The starting design is an 85-residue minibinder that lays its first and third helices against a bacterial DUF5615 domain-containing protein.

Target sequence: MASMSDFIVYLDECLDSDKLIALLKREGWAVISPRDVGTLGRSDANHLEFCAQHGYSLLTADPDDFLALHRQWQAQGRKHSGILAVYAERDLSKNMSDHDIVQAIKKLLASGVPIADQFIVLNHWR

Starting design: QREYSKAEFKRDMELFVAYFQILLDLIESNKNDAAREEYKLFVILYKRLRKKYEGTEPGEAAEMMYQNYMTELYQLRRMLKRQEN

A model of the two together, with the target as the first chain:
Amino acid sequence: MASMSDFIVYLDECLDSDKLIALLKREGWAVISPRDVGTLGRSDANHLEFCAQHGYSLLTADPDDFLALHRQWQAQGRKHSGILAVYAERDLSKNMSDHDIVQAIKKLLASGVPIADQFIVLNHWR
Amino acid sequence: QREYSKAEFKRDMELFVAYFQILLDLIESNKNDAAREEYKLFVILYKRLRKKYEGTEPGEAAEMMYQNYMTELYQLRRMLKRQEN
């Protein structure tokens, strides 16, 4: 069983909304917003570095840029606390809602699959 | 029917992740023949993992991660094609 006390989620700027934050907090997770920690407007590389330094899992709806960073870090032997990616669907009516994102994270955490150093496609976890 | 520990599943998943990582490294290094052989091993490992945990919650998680990795592989190939311009 994954430990809920070890999971801290950091929101990409595109997902930094009061609604999503409230839904995530309702599950008992610590939620970090760029607005609150002074990282708003920084590069994707800076966000990932910040997350790795603090043990935060990075939640993003801008997955290609973070996949590229993930691959660079793997080649360099650098470690992070997980990237949780949400891809836009081909049929936009099937895009993940905020609720779908929360449910996917719940399934992932309950599964025992390691999150550290992984690029996770949440779309497959809903 | 078999009882599986969470530690055993975590270990199996770590091996699965390691094989996928090797595959991606070979693709990124343009070692195409080696990548094809590694892909076969990765698929064999997945099939064994699926069979071992068939009908269980760990088995469902393994299937989700397999689809996760297939998406990651697809997106990596697409990104590498764009960089060839």
């Amino acid at each position: 069983m994954a430990s809920m006390s070890d999971f801290i989620v950091y929101l990409d700027e595109c997902l930094d909304s009061d609604k999503l934050i409230a839904l995530l907090k309702r599950e008992g997770w610590a939620v970090i917003s760029p607005r609150d920690v002074g990282t708003l407007g920084r590069s994707d590389a800076n966000h990932l570095e910040f997350c790795a330094q603090h043990g935060y899992s990075l939640l993003t709806a801008d997955p290609d840029d973070f996949l590229a960073l993930h691959r660079q870090w793997q080649a360099q032997g650098r470690k992070h606390s997980g990237i949780l990616a949400v891809y836009a669907e081909r049929d936009l009516s099937k895009n993940m809602s905020d609720h779908d994102i929360v449910q996917a994270i719940k399934k992932l955490l309950a599964s025992g699959v390691p999150i550290a150093d992984q690029f996770i496609v949440l779309n497959h976890w809903r | 029917q078999r009882e599986y520990s969470k530690a055993e599943f975590k270990r199996d998943m770590e091996l699965f992740v390691a094989y996928f990582q090797i595959l991606l490294d070979l693709i990124e290094s343009n070692k195409n023949d080696a990548a094809r052989e590694e892909y076969k091993l990765f698929v064999i490992l997945y099939k064994r993992l699926r069979k071992k945990y068939e009908g269980t919650e760990p088995g469902e998680a393994a299937e989700m991660m397999y689809q996760n990795y297939m998406t990651e592989l697809y997106q990596l190939r697409r990104m590498l094609k764009r960089q060839e311009n």

The binder's third helix runs along the target's strand from Gln118 to Val121, with the target's His124 and Trp125 toward one end and Leu67, Ala68 and Tyr87 toward the other. The first helix reaches the target's loop at Val113 and its helix at Arg71. All structures and outcomes here are unverified predictions from a structural model. Every swap is in the binder, and each mutant is built from and compared with the reference, the best design so far.

Judge the M13I mutant: does binding drop? No, it is predicted to climb. Met13, in the binder's first helix, only grazes the target's Val113 and Pro114, whereas Ile13 rests against both. A branched, nonpolar side chain seems to suit this hydrophobic loop. The binder's Asn68 also gains a hydrogen bond to the target's Trp125. This mutant becomes the reference.

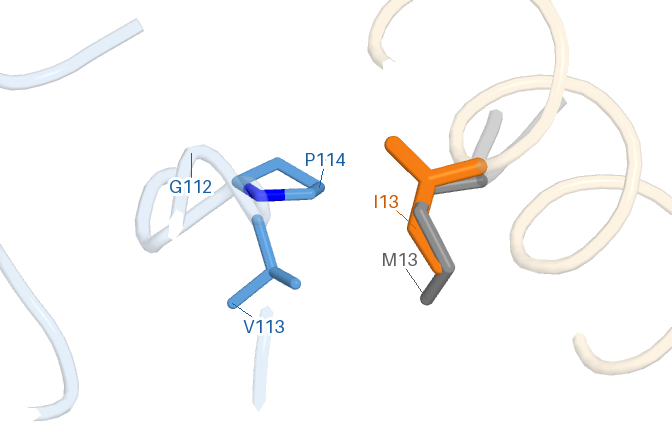
M13I beside the target's Gly112, Val113 and Pro114, with the old side chain gray, the new one orange and target residues blue. Dashes in these pictures mark polar contacts in a single prediction; the description keeps to bonds found in a majority of the models.

Is Q21N bad news for binding? Yes, predicted binding suffers. In the reference, the binder's first-helix Gln21 leans on the target's Gln74. Asparagine, one carbon shorter, hardly reaches Gln74 or Arg71, and the binder's Ile13 loses the target's Val113. Lost reach may matter in this setting, and Gln21 stays.

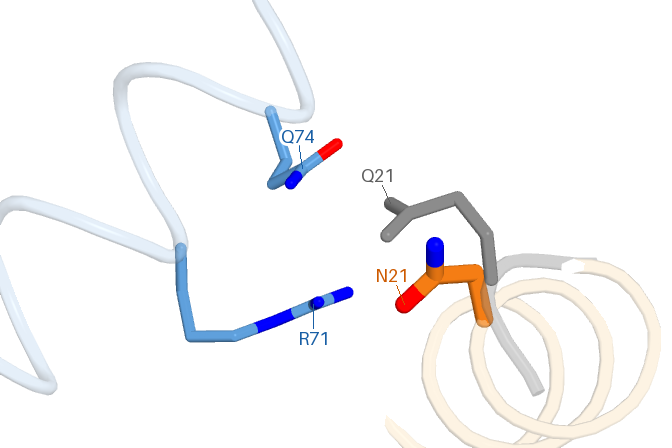
Q21N with the target's Arg71 and Gln74.

Can I order Q75S without worrying about losing binding? Yes, binding is expected to hold steady. The binder's third-helix Gln75 lies against the target's Leu67 and Tyr87. Serine gives up that packing but hydrogen-bonds to Tyr87, apparently an even trade. The reference is unchanged.

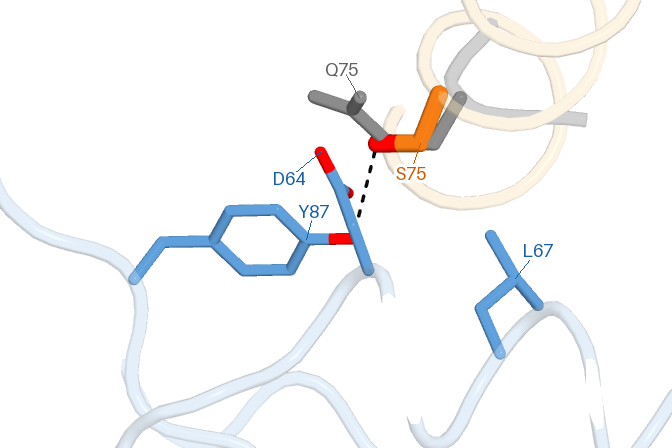
Q75S with the target's Asp64, Leu67 and Tyr87.

Should I expect M64I to leave binding intact, or change it? Change it, for the worse, the model says. The binder's third-helix Met64 touches the target's Lys107 and Trp125. Isoleucine keeps Trp125 but exchanges Lys107 for His124, and a new salt bridge from the binder's Glu60 to the target's Lys107 does not make up the difference. Methionine's long, flexible chain probably fits better, and it stays.

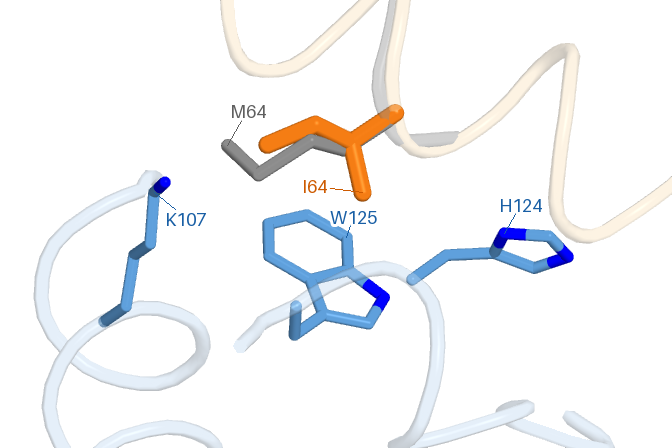
M64I with the target's Lys107, His124 and Trp125.

Judge the E72K mutant: does binding drop? Yes, it is predicted to drop steeply. The binder's third-helix Glu72 lies against the target's Leu67 and Phe119, and with lysine there the model cannot place the binder reliably. A positive charge may be unwelcome on this nonpolar patch near the target's Arg71, though there are no new contacts to check that against. The swap is discarded.

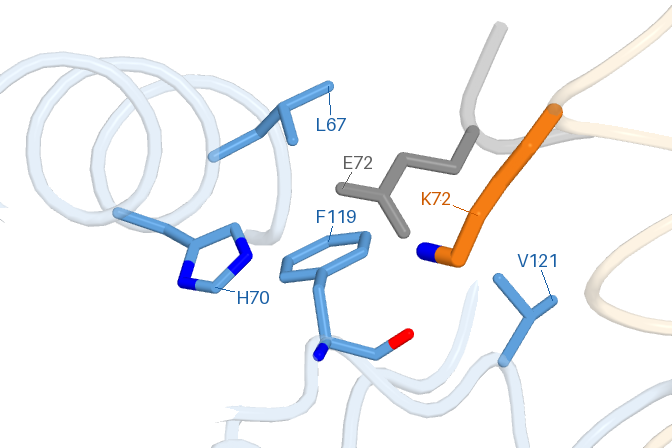
E72K laid onto the reference's pose, with the target's Leu67, His70, Phe119 and Val121.

Is M64D bad news for binding? Yes, modelled binding suffers badly. The binder's Met64 contacts with the target's Lys107 and Trp125 give way to no dependable arrangement at all. Aspartate might look like a partner for the lysine, but it is short, costly to bury and a poor cover for a tryptophan ring. The reference keeps methionine.

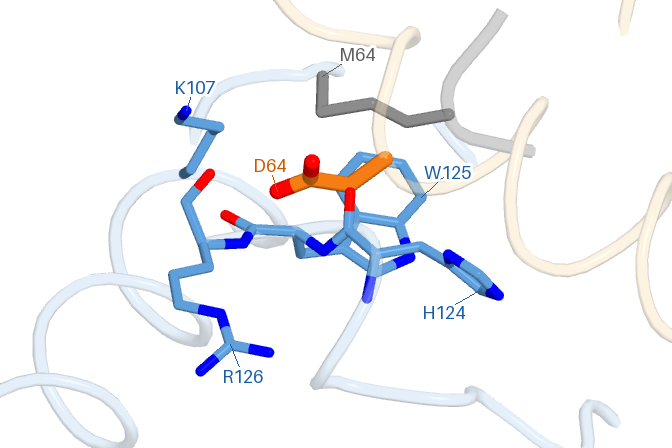
M64D laid onto the reference's pose, with the target's Lys107, His124, Trp125 and Arg126.

Can I order E14K without losing binding? Yes, predicted binding holds about level. Neither glutamate nor lysine at this position in the binder's first helix makes a lasting contact with the target, which likely explains why reversing the charge matters so little. The swap is not kept.

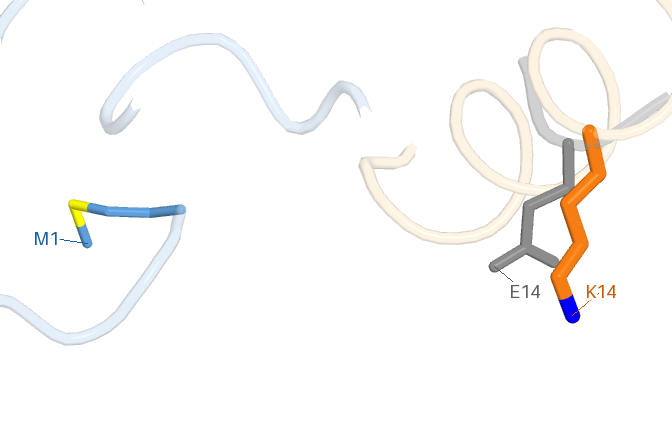
E14K with the target's Met1.

Should I expect E72M+L76W to leave binding intact, or change it? Change it, for the better, by the model's account. Both swaps sit in the binder's third helix. Met72 keeps the contact Glu72 has with the target's Phe119 but lets go of Leu67. Leu76 only brushes the target's Leu67 and Arg71, while the broad ring of Trp76 settles against both and against Ala68. Removing a charge from a nonpolar patch and filling space could each help, and the pair does not reveal which counts. Both enter the reference.

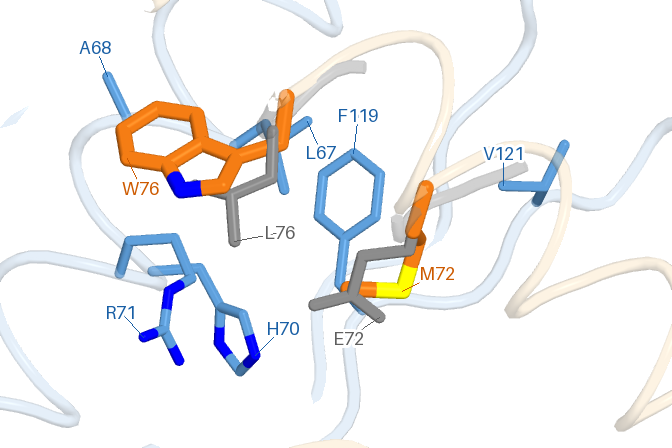
E72M+L76W with the target's Leu67, Ala68, His70, Arg71, Phe119 and Val121.

Judge the N68D mutant: does binding drop? Yes, the prediction is a large drop. The binder's third-helix Asn68 hydrogen-bonds to the backbone of the target's Phe119 and Val121 and nestles against Ile120 and Val121. Aspartate retains the Val121 packing and a hydrogen bond to the target's Trp125, but loses Ile120 and the backbone bonds. Asparagine's amide both donates and accepts hydrogen bonds, whereas a carboxylate only accepts, so it probably cannot pair with the strand's edge. Asn68 stays.

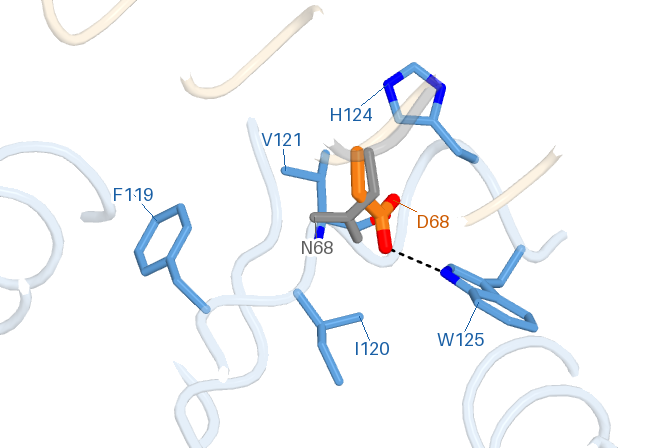
N68D with the target's Phe119, Ile120, Val121, His124 and Trp125.

Is L24V bad news for binding? Yes, computed binding suffers. Leucine and valine both touch the target's Arg71 from the binder's first helix, although the binder's Gln21 loses the target's Gln74. The contacts explain little here; valine's shorter reach and weaker taste for helices may contribute. Leu24 remains.

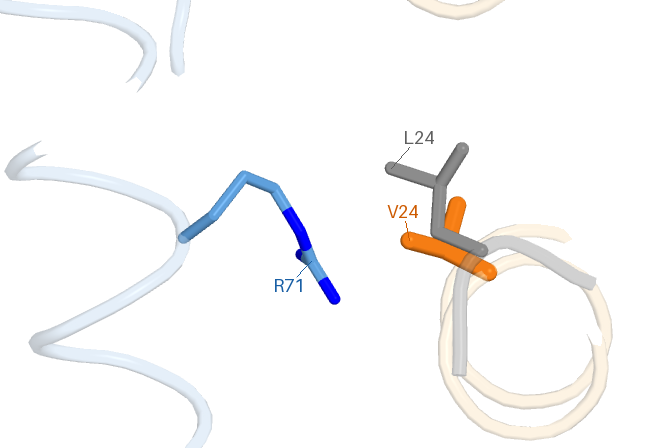
L24V with the target's Arg71.

Can I order Q21N on the present reference without losing binding? Yes, this time binding is predicted to hold steady. Where the binder's Gln21 leans on the target's Gln74, Asn21 now forms a hydrogen bond to it. The shorter amide seems adequate when it finds a partner, so a swap's effect can depend on the surrounding design. With no gain, Gln21 stays.

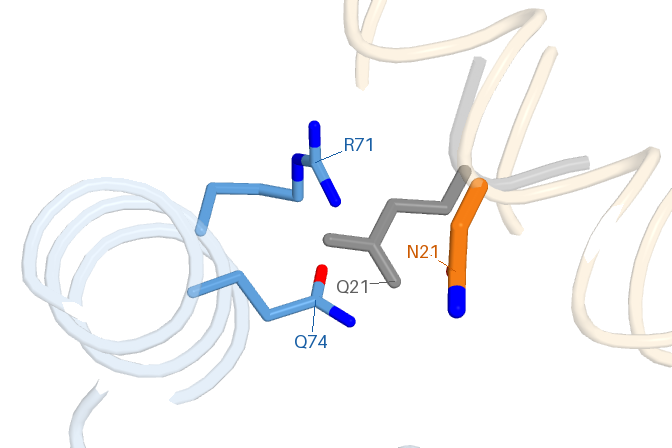
Q21N with the target's Arg71 and Gln74.

Should I expect L73I to leave binding intact, or change it? Leave it intact, according to the model. Neither side chain at this spot in the binder's third helix stays in touch with the target, and the two are alike in size and chemistry. The reference stands.

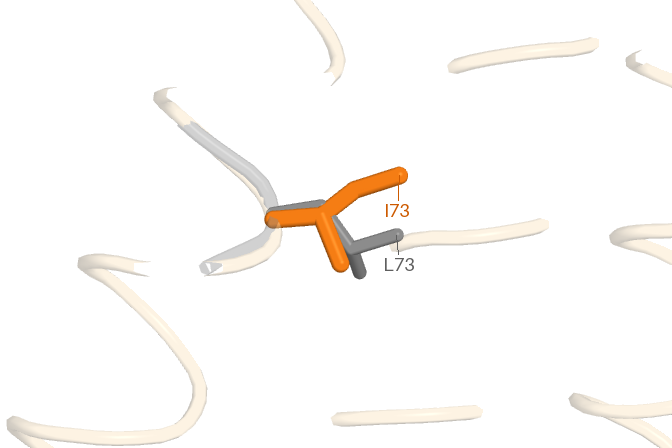
L73I, with no target residue close enough to be drawn.

Judge the V17A mutant: does binding drop? No, modelled binding climbs. The binder's first-helix Val17 presses against the target's Gln118, which Ala17 scarcely meets. The gains come elsewhere: the binder's Phe9 reaches the target's Gly112, Lys10 meets the target's Pro114, and Gln21 hydrogen-bonds to the target's Gln74. A small, helix-friendly residue may let the whole helix seat better, outweighing the lost bond from the binder's Asn68 to the target's Trp125. Ala17 joins the reference.

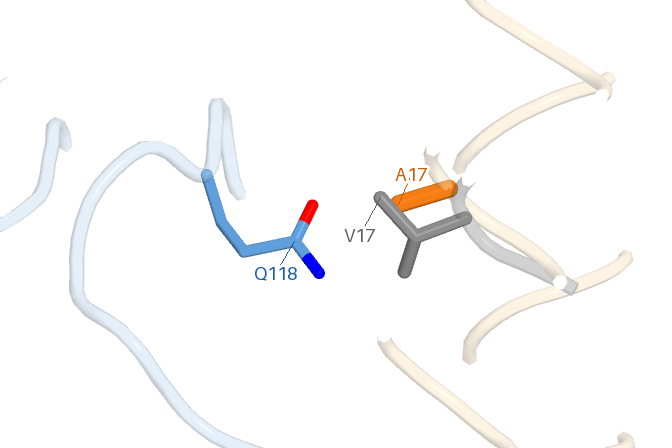
V17A with the target's Gln118.

Is N68D bad news on this reference? Yes, predicted binding suffers severely again. The binder's Asn68 still bonds to the backbone of the target's Phe119 and Val121, and with aspartate the model finds no trustworthy docking. A large loss in both settings strengthens the inference that this strand needs a neutral amide. The swap is discarded.

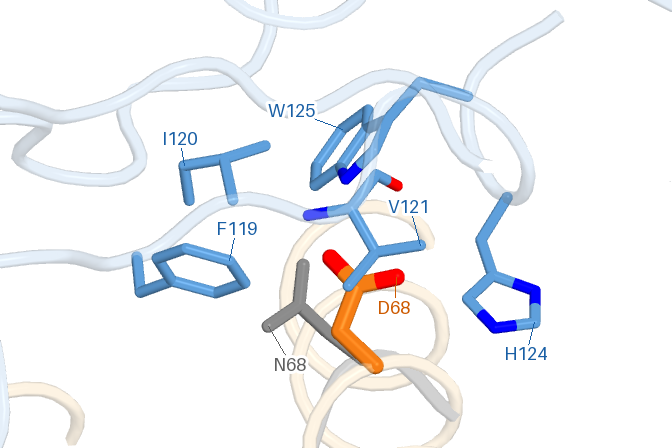
N68D laid onto the reference's pose, with the target's Phe119, Ile120, Val121, His124 and Trp125.

Can I order K10L without worrying about losing binding? No, binding is expected to fall sharply. The binder's first-helix Lys10 rests against the target's Pro114, and with leucine the binder's position becomes uncertain. Leucine would seem a reasonable neighbor for proline, so the contacts do not account for this result. Lys10 stays.

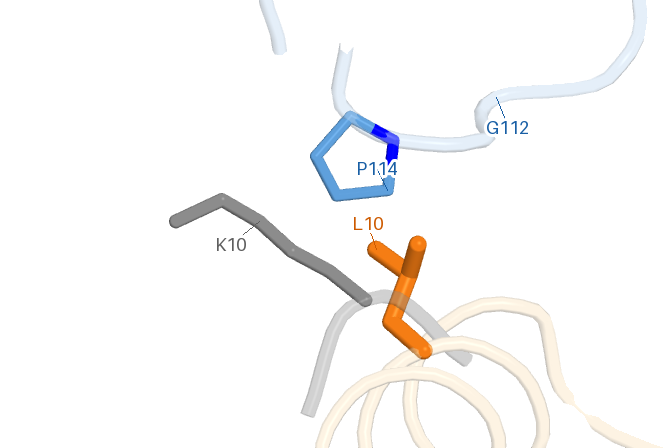
K10L with the target's Gly112 and Pro114.

Should I expect M64Q to leave binding intact, or change it? Change it, much for the worse, in the prediction. Glutamine at the binder's position 64 keeps the target's Trp125 but loses Lys107, and the first-helix contacts that arrived with Ala17 disappear. Glutamine is nearly as long as methionine, so length alone seems insufficient. Taken with isoleucine and aspartate, it suggests a need for both reach and nonpolar character. Met64 remains.

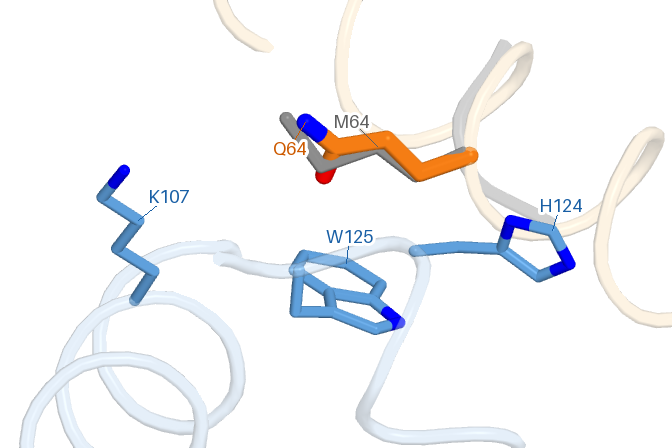
M64Q with the target's Lys107, His124 and Trp125.

Judge the F9W+E14D mutant: does binding drop? Yes, computed binding plunges. In the binder's first helix, Phe9 lies against the target's Gly112 and Val113, whereas Trp9 leaves them and hydrogen-bonds to the backbone of the target's Ser111. The binder's position 14 only skims the target's Pro114 with either acid. Farther away, the binder's Asp25 loses its salt bridge to the target's Arg71. The larger ring may shift the helix, or aspartate may weaken it, but the effects cannot be separated. Neither swap is kept.

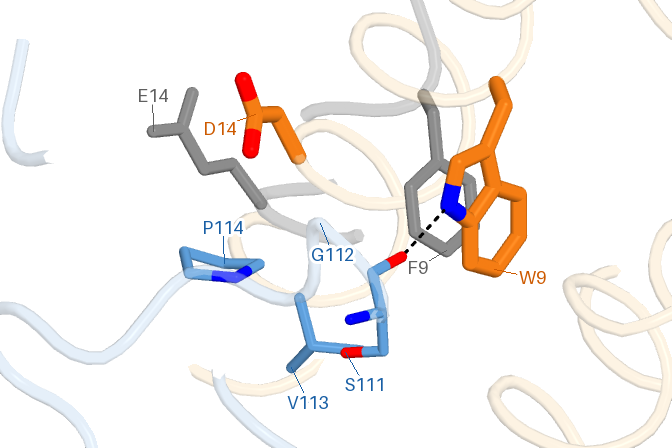
F9W+E14D with the target's Ser111, Gly112, Val113 and Pro114.

The best design overall is the last reference, carrying M13I+V17A+E72M+L76W. It is predicted to bind far better than the starting design, and its interface is modelled with confidence.

Final design: QREYSKAEFKRDIELFAAYFQILLDLIESNKNDAAREEYKLFVILYKRLRKKYEGTEPGEAAEMMYQNYMTMLYQWRRMLKRQEN

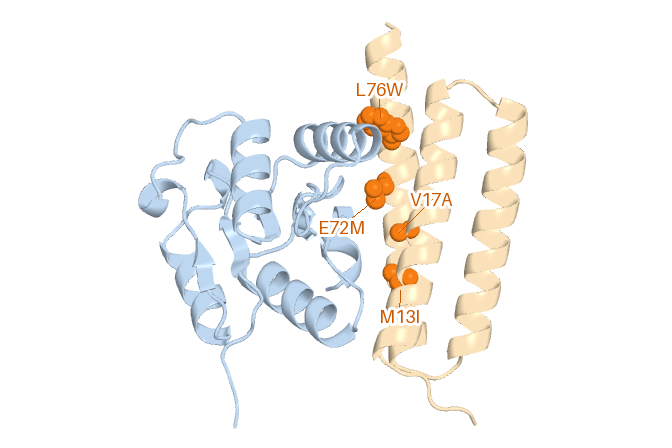
The whole final complex, with the target pale blue, the binder pale orange and side chains that differ from the start as orange spheres.

The predictions favor a third helix anchored by the binder's Asn68, whose amide pairs with the backbone of the target's Phe119 and Val121. Long, nonpolar side chains flank it: the binder's Met64 against the target's Lys107 and Trp125, and Met65, never varied, against the target's Val113, Ile120 and Trp125. The binder's Met72 and Trp76 are favored as a pair, covering the target's Phe119, Leu67, Ala68 and Arg71.

In the first helix, they favor the binder's Phe9, Lys10 and branched Ile13 along the target's loop from Gly112 to Pro114, a small residue at 17, an amide at 21 that reaches the target's Gln74, and leucine at 24. Salt bridges, untested by any swap, link the binder's Asp25 and Glu28 to the target's Arg71, and the binder's Arg78 and Arg82 to the target's Asp64.

The binder's positions 14, 73 and 75 tolerate the single swaps tried. The predictions argue against aspartate at its position 68, polar or branched residues at 64, lysine at 72, leucine at 10, valine at 24, and the combination F9W+E14D.